The starting design was a nanobody whose CDR2 lay against strands of bacterial large ribosomal subunit protein bL21, with CDR1 and CDR3 meeting a loop and the end of the target chain. All structures and binding effects described here were predicted by computation, not measured in a laboratory.

Target sequence: MFAIIETGGKQYRVQEGQQFKVALMDAEPGSEVSLDRVLMVGQGEDVSVGRPVLDGAAVACEVVAHGRDRKIIVFKKKRRKDYRKKQGHRQDFTALKVKSIQV

Starting nanobody: QVQLVESGGGLVQAGGTLKLSCAASGSSISDYIMAWYRQAPGKQRELVASIFSNGATLYADSVKGRFTISKDNAENTLYLRMNSLKPEDTAVYYCKASSTKRGSRHIYWGQGTQVTVSS

Co-folded model of the target and the binder:
Amino acid sequence: MFAIIETGGKQYRVQEGQQFKVALMDAEPGSEVSLDRVLMVGQGEDVSVGRPVLDGAAVACEVVAHGRDRKIIVFKKKRRKDYRKKQGHRQDFTALKVKSIQV
Amino acid sequence: QVQLVESGGGLVQAGGTLKLSCAASGSSISDYIMAWYRQAPGKQRELVASIFSNGATLYADSVKGRFTISKDNAENTLYLRMNSLKPEDTAVYYCKASSTKRGSRHIYWGQGTQVTVSS
């Protein structure tokens, strides 16, 4: 079983036991969060689609950890001279683990 | 509070048909996701079929084309018509009602009805 969920303006395809990263959430590691914007649920080859959501469906997740990712910005060459500018860009995230897809 | 009572289980030969019923009381089923689950001995409980409040349905691959979930809001009853039954369909079948609103989630289970399919 998989679900398509929307949170933080992004969509995620998730299955039970899967970990995935979302925008930082105000929740403690080890707590449970429920993601209730379920756009679609699939069971094998069968699919049920919301308009825009499947009312009452939810994805229960455990908050695993919070963290930061590092982005590497690729330099764009200038006509006159190469210069090197490395920027570490960090985006805060919350790692979630899917406990169940509730249908 | 919602109470759910399954009926219609029994012993049937392979290729046979059964119709399960789940009578609900305490609240209207129109406000819930209604589902059938089953559990064979030594296995985890698995989804058979769901019917959402908007009328959309979801089936397990193993039953799609053979089983039909339906509900009657006036009778407050959920149904499962099971055609072309196989020995592997042998299980206890459970009715589930769930309601999800922001900040509140309620799940109710029936006691189950035994379905046994002989070869």

Numbering is sequential along each chain, not by an antibody scheme, and residues belong to the binder unless marked as the target's. I33 and F52 rested against target V103, whose backbone was hydrogen-bonded to Y37 and K96. L58 lay across the target's strands, and K64 formed a salt bridge with target D46. Each mutant was compared with the parent sequence, meaning the best design up to that point.

## Mutant 1: F52->Y

F52, in CDR2, contacted target S48, L54 and V103. With tyrosine, predicted binding was much weaker, and no reliable pose emerged. The added hydroxyl may have been costly to bury among largely nonpolar neighbors.

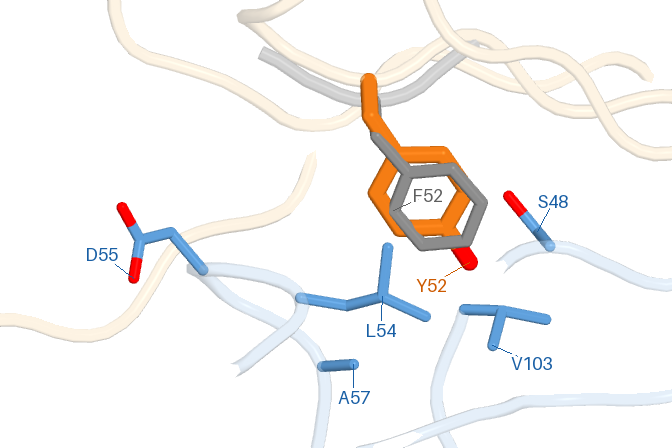
F52->Y overlaid on the parent pose near target S48, L54 and V103, with the old side chain gray, the new one orange and target residues blue. These views use one predicted model apiece and draw its polar contacts as dashes; some don't hold up in repeat predictions, and the text doesn't count them.

## Mutant 2: R105->S

In CDR3, R105 leaned against target Q102. Serine weakened predicted binding sharply and left the binder's placement uncertain. It was probably too short to keep that contact.

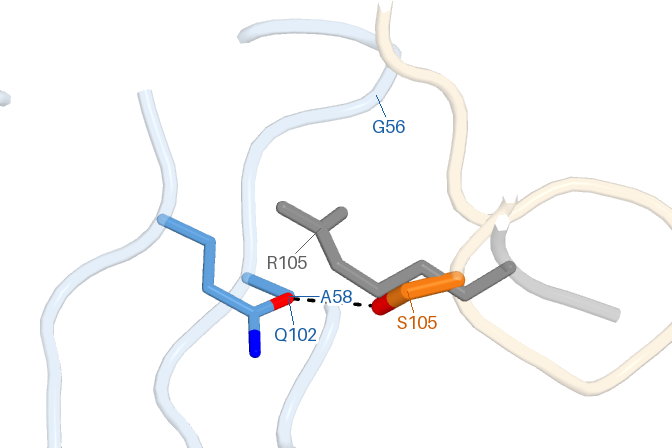
R105->S beside target G56, A58 and Q102.

## Mutant 3: L58->R + R102->Y

L58, in CDR2, covered target V41, Q43, D46, V47 and S48, while R102 in CDR3 grazed target D36. Predicted binding was far weaker, with no dependable pose. Placing a charge against the target's valines was a plausible cause, though neither substitution was isolated.

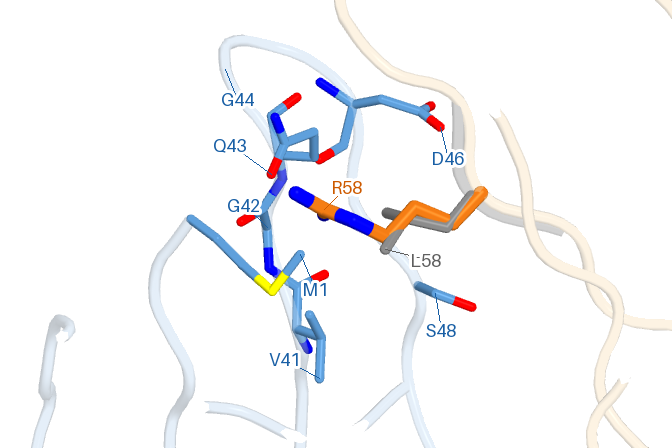
L58->R overlaid on the parent pose near target V41, Q43 and D46.

## Mutant 4: I33->Y + T100->Q

I33, in CDR1, sat against target G56, A57 and V103, and T100 in CDR3 met target A58. The pair gave much weaker predicted binding and no trustworthy complex. Either larger side chain could have crowded this target loop.

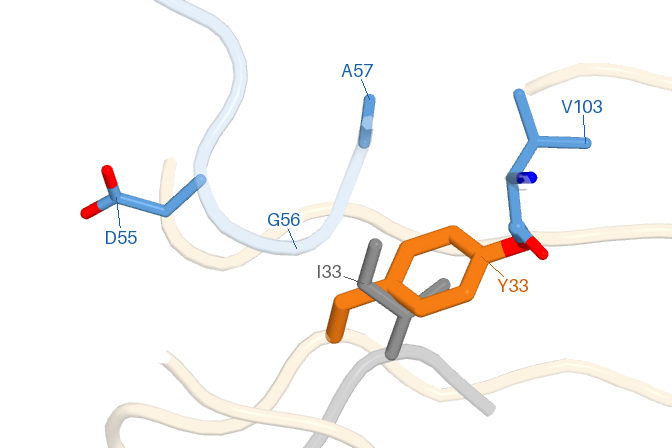
I33->Y beside target G56, A57 and V103.

## Mutant 5: I33->G + S50->L + L58->T

I33 touched the loop around target G56, L58 covered the strands, and S50 in CDR2 just reached target V103. Predicted binding became far weaker, and the pose was unresolved. Lost nonpolar surface at positions 33 and 58, or crowding at 50, might have been responsible.

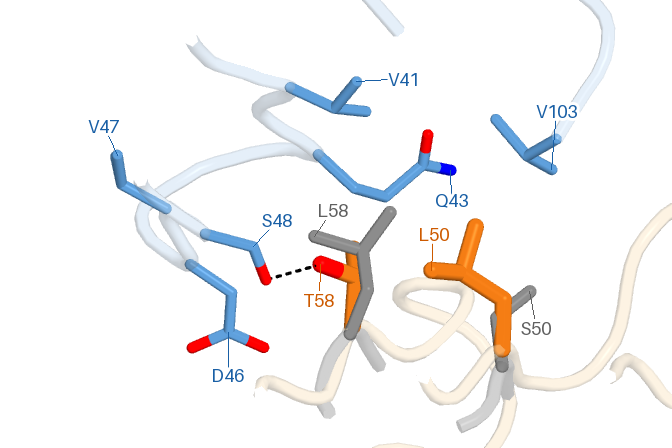
L58->T and S50->L with target V41, D46, V47 and V103.

## Mutant 6: L58->Y

Only L58, on the patch around target V41 and V47, was changed. The result was much weaker predicted binding, without a credible pose. The site seemed to suit leucine's shape better than a large, rigid ring.

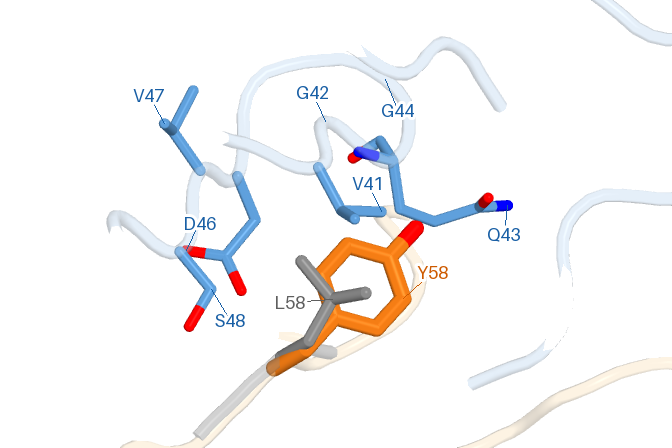
L58->Y overlaid on the parent pose near target V41, D46 and V47.

## Mutant 7: N54->D

N54, in CDR2, lightly brushed target V49 and L54. Predicted binding was stronger, and this mutant became the parent sequence. D54 formed a salt bridge with target R51, the likely benefit of adding negative charge with little change in size. Elsewhere, I33 gained contact with target D55, L47 with target V103 and A56 with target S48, while L58 lost target S48 and D61 lost target G44 and E45.

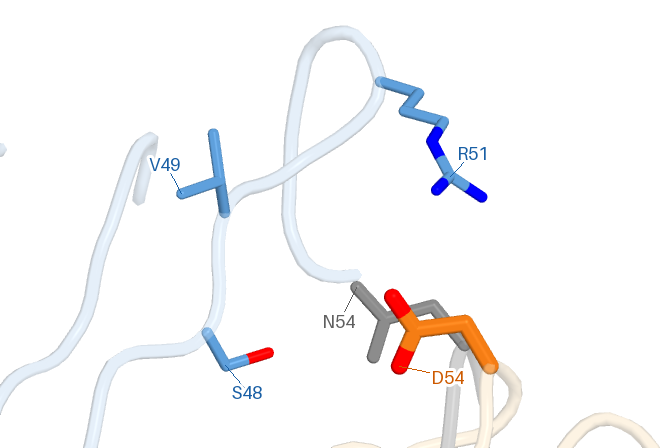
N54->D near target S48, V49 and R51, with the old binder overlaid on the new pose.

## Mutant 8: S99->I

S99, in CDR3, skimmed target D55 and G56. Predicted binding was essentially unchanged, so serine stayed. Isoleucine made the same marginal contacts, suggesting that its extra nonpolar surface found little to cover.

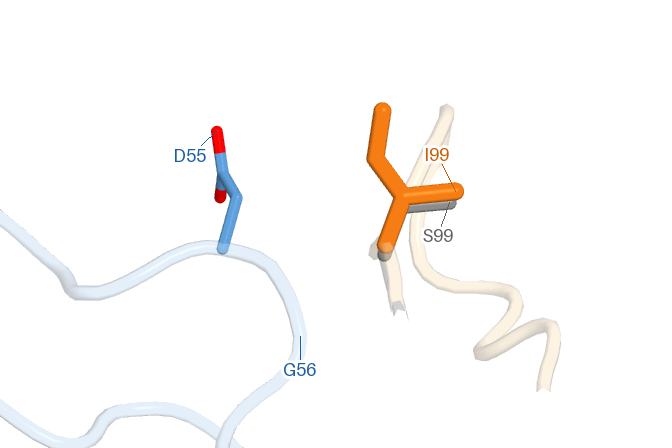
S99->I beside target D55 and G56.

## Mutant 9: F52->P + S98->T

F52 lay against target S48, L54 and V103, and S98 in CDR3 touched target G56 and hydrogen-bonded to its backbone. Predicted binding weakened greatly, leaving no reliable pose. Proline removed the aromatic ring and may have distorted CDR2, although threonine could also have contributed.

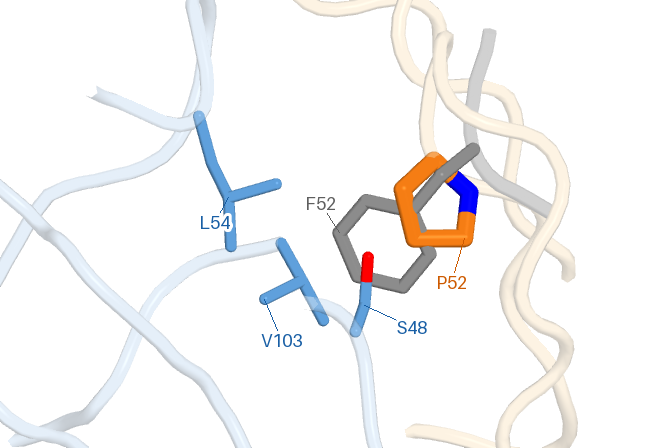
F52->P overlaid on the parent pose near target S48, L54 and V103.

## Mutant 10: S50->D

S50 made only glancing contact with target V103. Aspartate made predicted binding far weaker and the placement uncertain. Burying a charge beside valine was a likely penalty: even a residue with little contact can have few acceptable replacements.

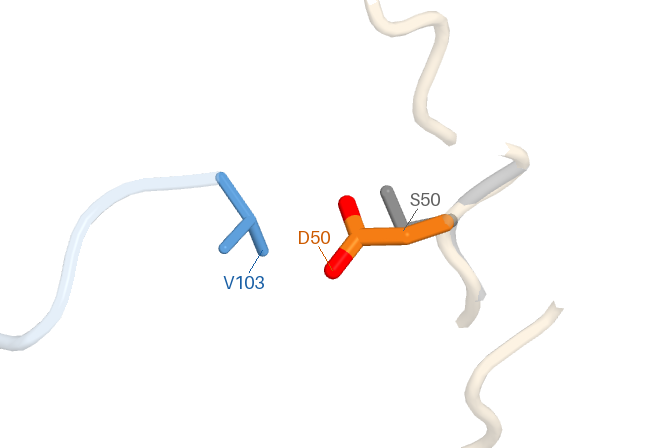
S50->D overlaid on the parent pose beside target V103.

## Mutant 11: S53->K + A56->S + G103->A

In CDR2, S53 had no consistent partner and A56 rested on target S48. G103, in CDR3, grazed target D36. Together the substitutions strengthened predicted binding, and all entered the parent sequence. S56 hydrogen-bonded to target S48, K53 brushed target D55, A103 still grazed target D36, and S50 settled against target V103. The new hydrogen bond plausibly helped, but its effect was not isolated.

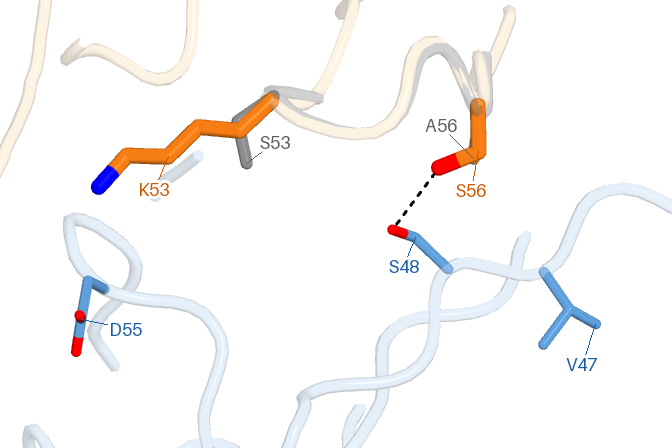
A56->S and S53->K with target V47, S48 and D55.

## Mutant 12: F52->Y + K96->R

F52 contacted target S48, L54 and V103, while K96 in CDR3 hydrogen-bonded to that valine's backbone. Predicted binding was much weaker, with no convincing pose. Tyrosine alone had done similar harm in mutant 1, so arginine's effect remained unclear.

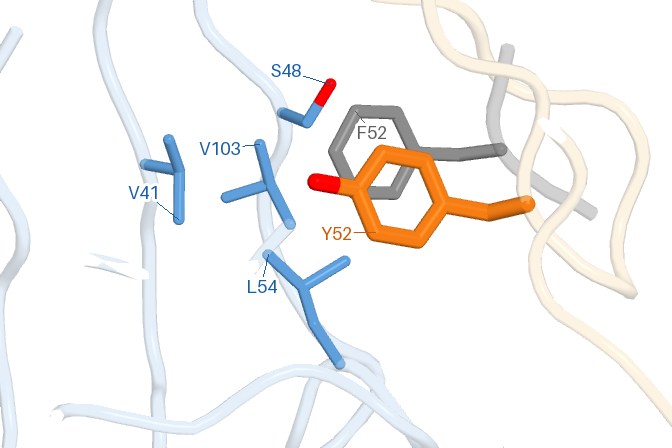
F52->Y among target V41, S48, L54 and V103.

## Mutant 13: D54->N + L58->K + S98->A

In this parent's model, D54 only brushed target S48. L58 covered target V41, D46 and V47, and S98 hydrogen-bonded to the backbone of target G56. Far weaker predicted binding followed, and the binder could not be placed reliably. Lysine on the nonpolar patch was one possible cause, alongside the lost charge at 54 and hydroxyl at 98.

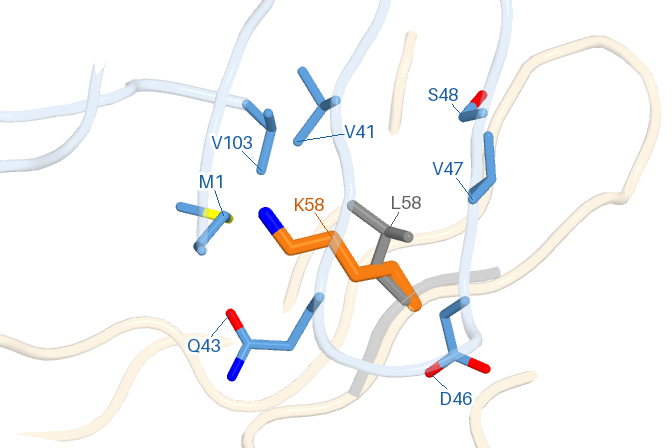
L58->K overlaid on the parent pose near target V41, D46 and V47.

## Mutant 14: I33->V

I33 ran along target L54, D55, G56 and A57. Although valine is just one carbon smaller, predicted binding was much weaker. V33 retained only target G56, suggesting that isoleucine's reach mattered. L47, D61 and S98 also lost contacts, while K53 gained packing against target D55 and R105 against target Q102.

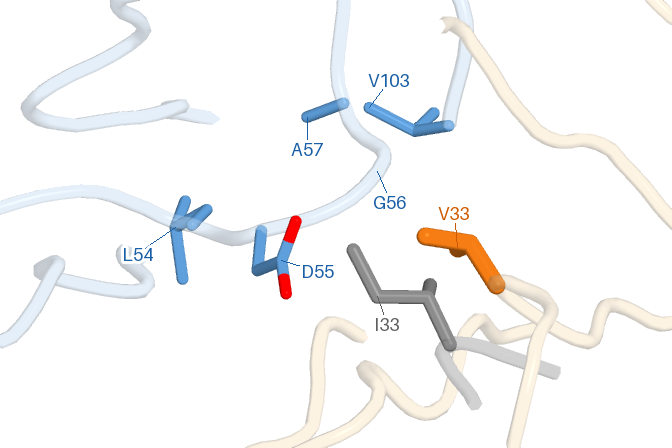
I33->V beside target L54, D55, G56 and A57.

## Mutant 15: A103->G + I107->V

In CDR3, A103 skimmed target D36, and I107 had no lasting target contact. Predicted binding came out stronger, making this the parent sequence. The restored G103 grazed target S34, and V107 still lacked a partner, so local contacts did not explain the gain.

The pose shifted, however. D54 regained its salt bridge with target R51, K53 pressed against target D55, and I33 exchanged target L54 for target V103. Y37 lost its hydrogen bond, and L47 left target M1. A change in CDR3 shape may have reseated the binder.

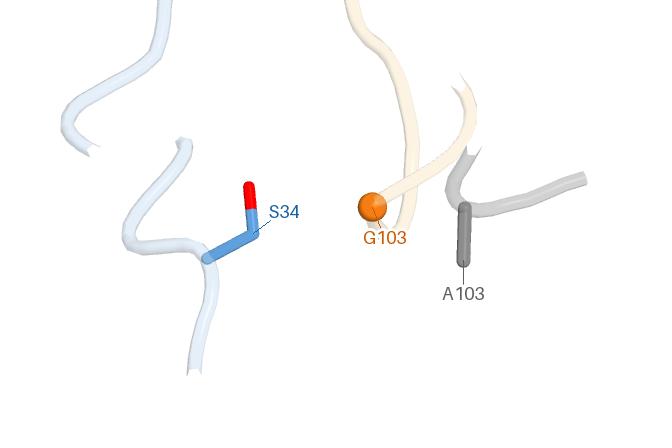
A103->G near target S34, with the old binder overlaid on the new pose.

## Mutant 16: L58->W + S99->N

L58 now spanned target V41 to Q43 and D46 to S48, whereas S99 scarcely met target G56. Predicted binding was far weaker, with no settled pose. Tryptophan's bulk was the likelier cause, since position 58 had rejected tyrosine and position 99 had tolerated isoleucine.

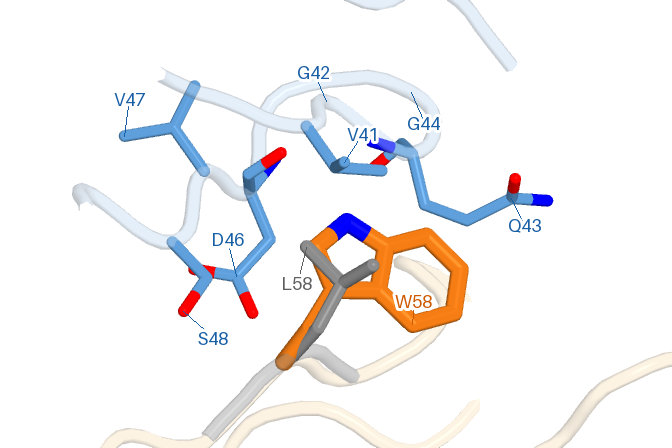
L58->W overlaid on the parent pose near target V41, Q43 and V47.

## Mutant 17: T57->Y

T57, in CDR2, lightly touched target D46, V47 and S48. Tyrosine left predicted binding much weaker. The Y57 backbone hydrogen-bonded to target S48, but L58 lost that residue, D61 lost target G44, and S98 lost a hydrogen bond to the backbone of target V103. Those losses apparently outweighed the new bond.

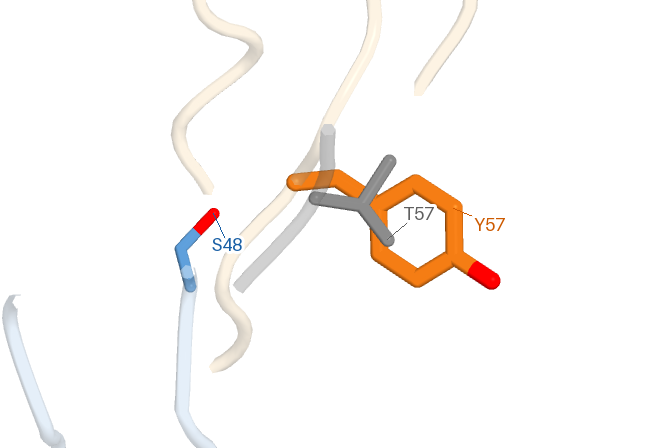
T57->Y beside target S48.

## Mutant 18: L58->V + S98->G

L58 covered the strands around target V41 and V47, and S98 hydrogen-bonded to the backbone of target V103. Predicted binding weakened steeply, and no dependable complex emerged. Valine may have been too short for the patch, while glycine removed a hydroxyl and could have loosened CDR3.

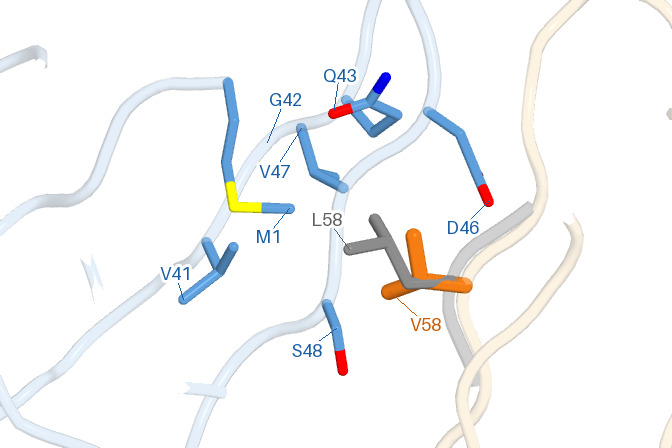
L58->V overlaid on the parent pose near target V41, D46 and V47.

## What the target wants from a binder

The best design was mutant 15: QVQLVESGGGLVQAGGTLKLSCAASGSSISDYIMAWYRQAPGKQRELVASIFKDGSTLYADSVKGRFTISKDNAENTLYLRMNSLKPEDTAVYYCKASSTKRGSRHVYWGQGTQVTVSS

It carried S53->K + N54->D + A56->S + I107->V, with a confidently modelled interface and far stronger predicted binding than the start.

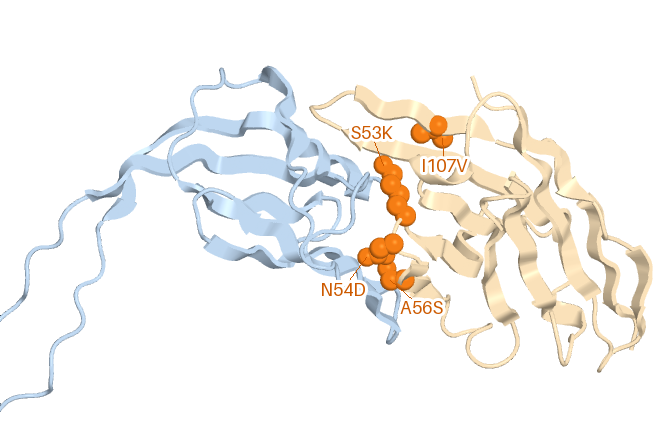
The final complex, with the target pale blue, the binder pale orange and side chains that differ from the start as orange spheres.

The predictions favored a closely fitted nonpolar core: isoleucine at 33 against target G56, A57 and V103, phenylalanine at 52 against target S48, L54 and V103, and leucine at 58 across the strands bearing target V41 and V47.

Around that core, they favored complementary polar groups: an acid at 54 for target R51 and, with credit less certain, lysine at 53 for target D55 and serine at 56 for target S48. The final model also paired K64 with target D46 and K101 with target D55. K96 and S98 held the backbone of target V103, T100 hydrogen-bonded to target G56 and Q102, and the long R105 side chain lay against target Q102.

The predictions argued against tyrosine at 52 or 57, aspartate at 50, and shortening I33 or R105. Every mutant that replaced L58 also had much weaker predicted binding, although only tyrosine was tested alone. Overall, they favored preserving the core's shape and refining the polar contacts at its edge.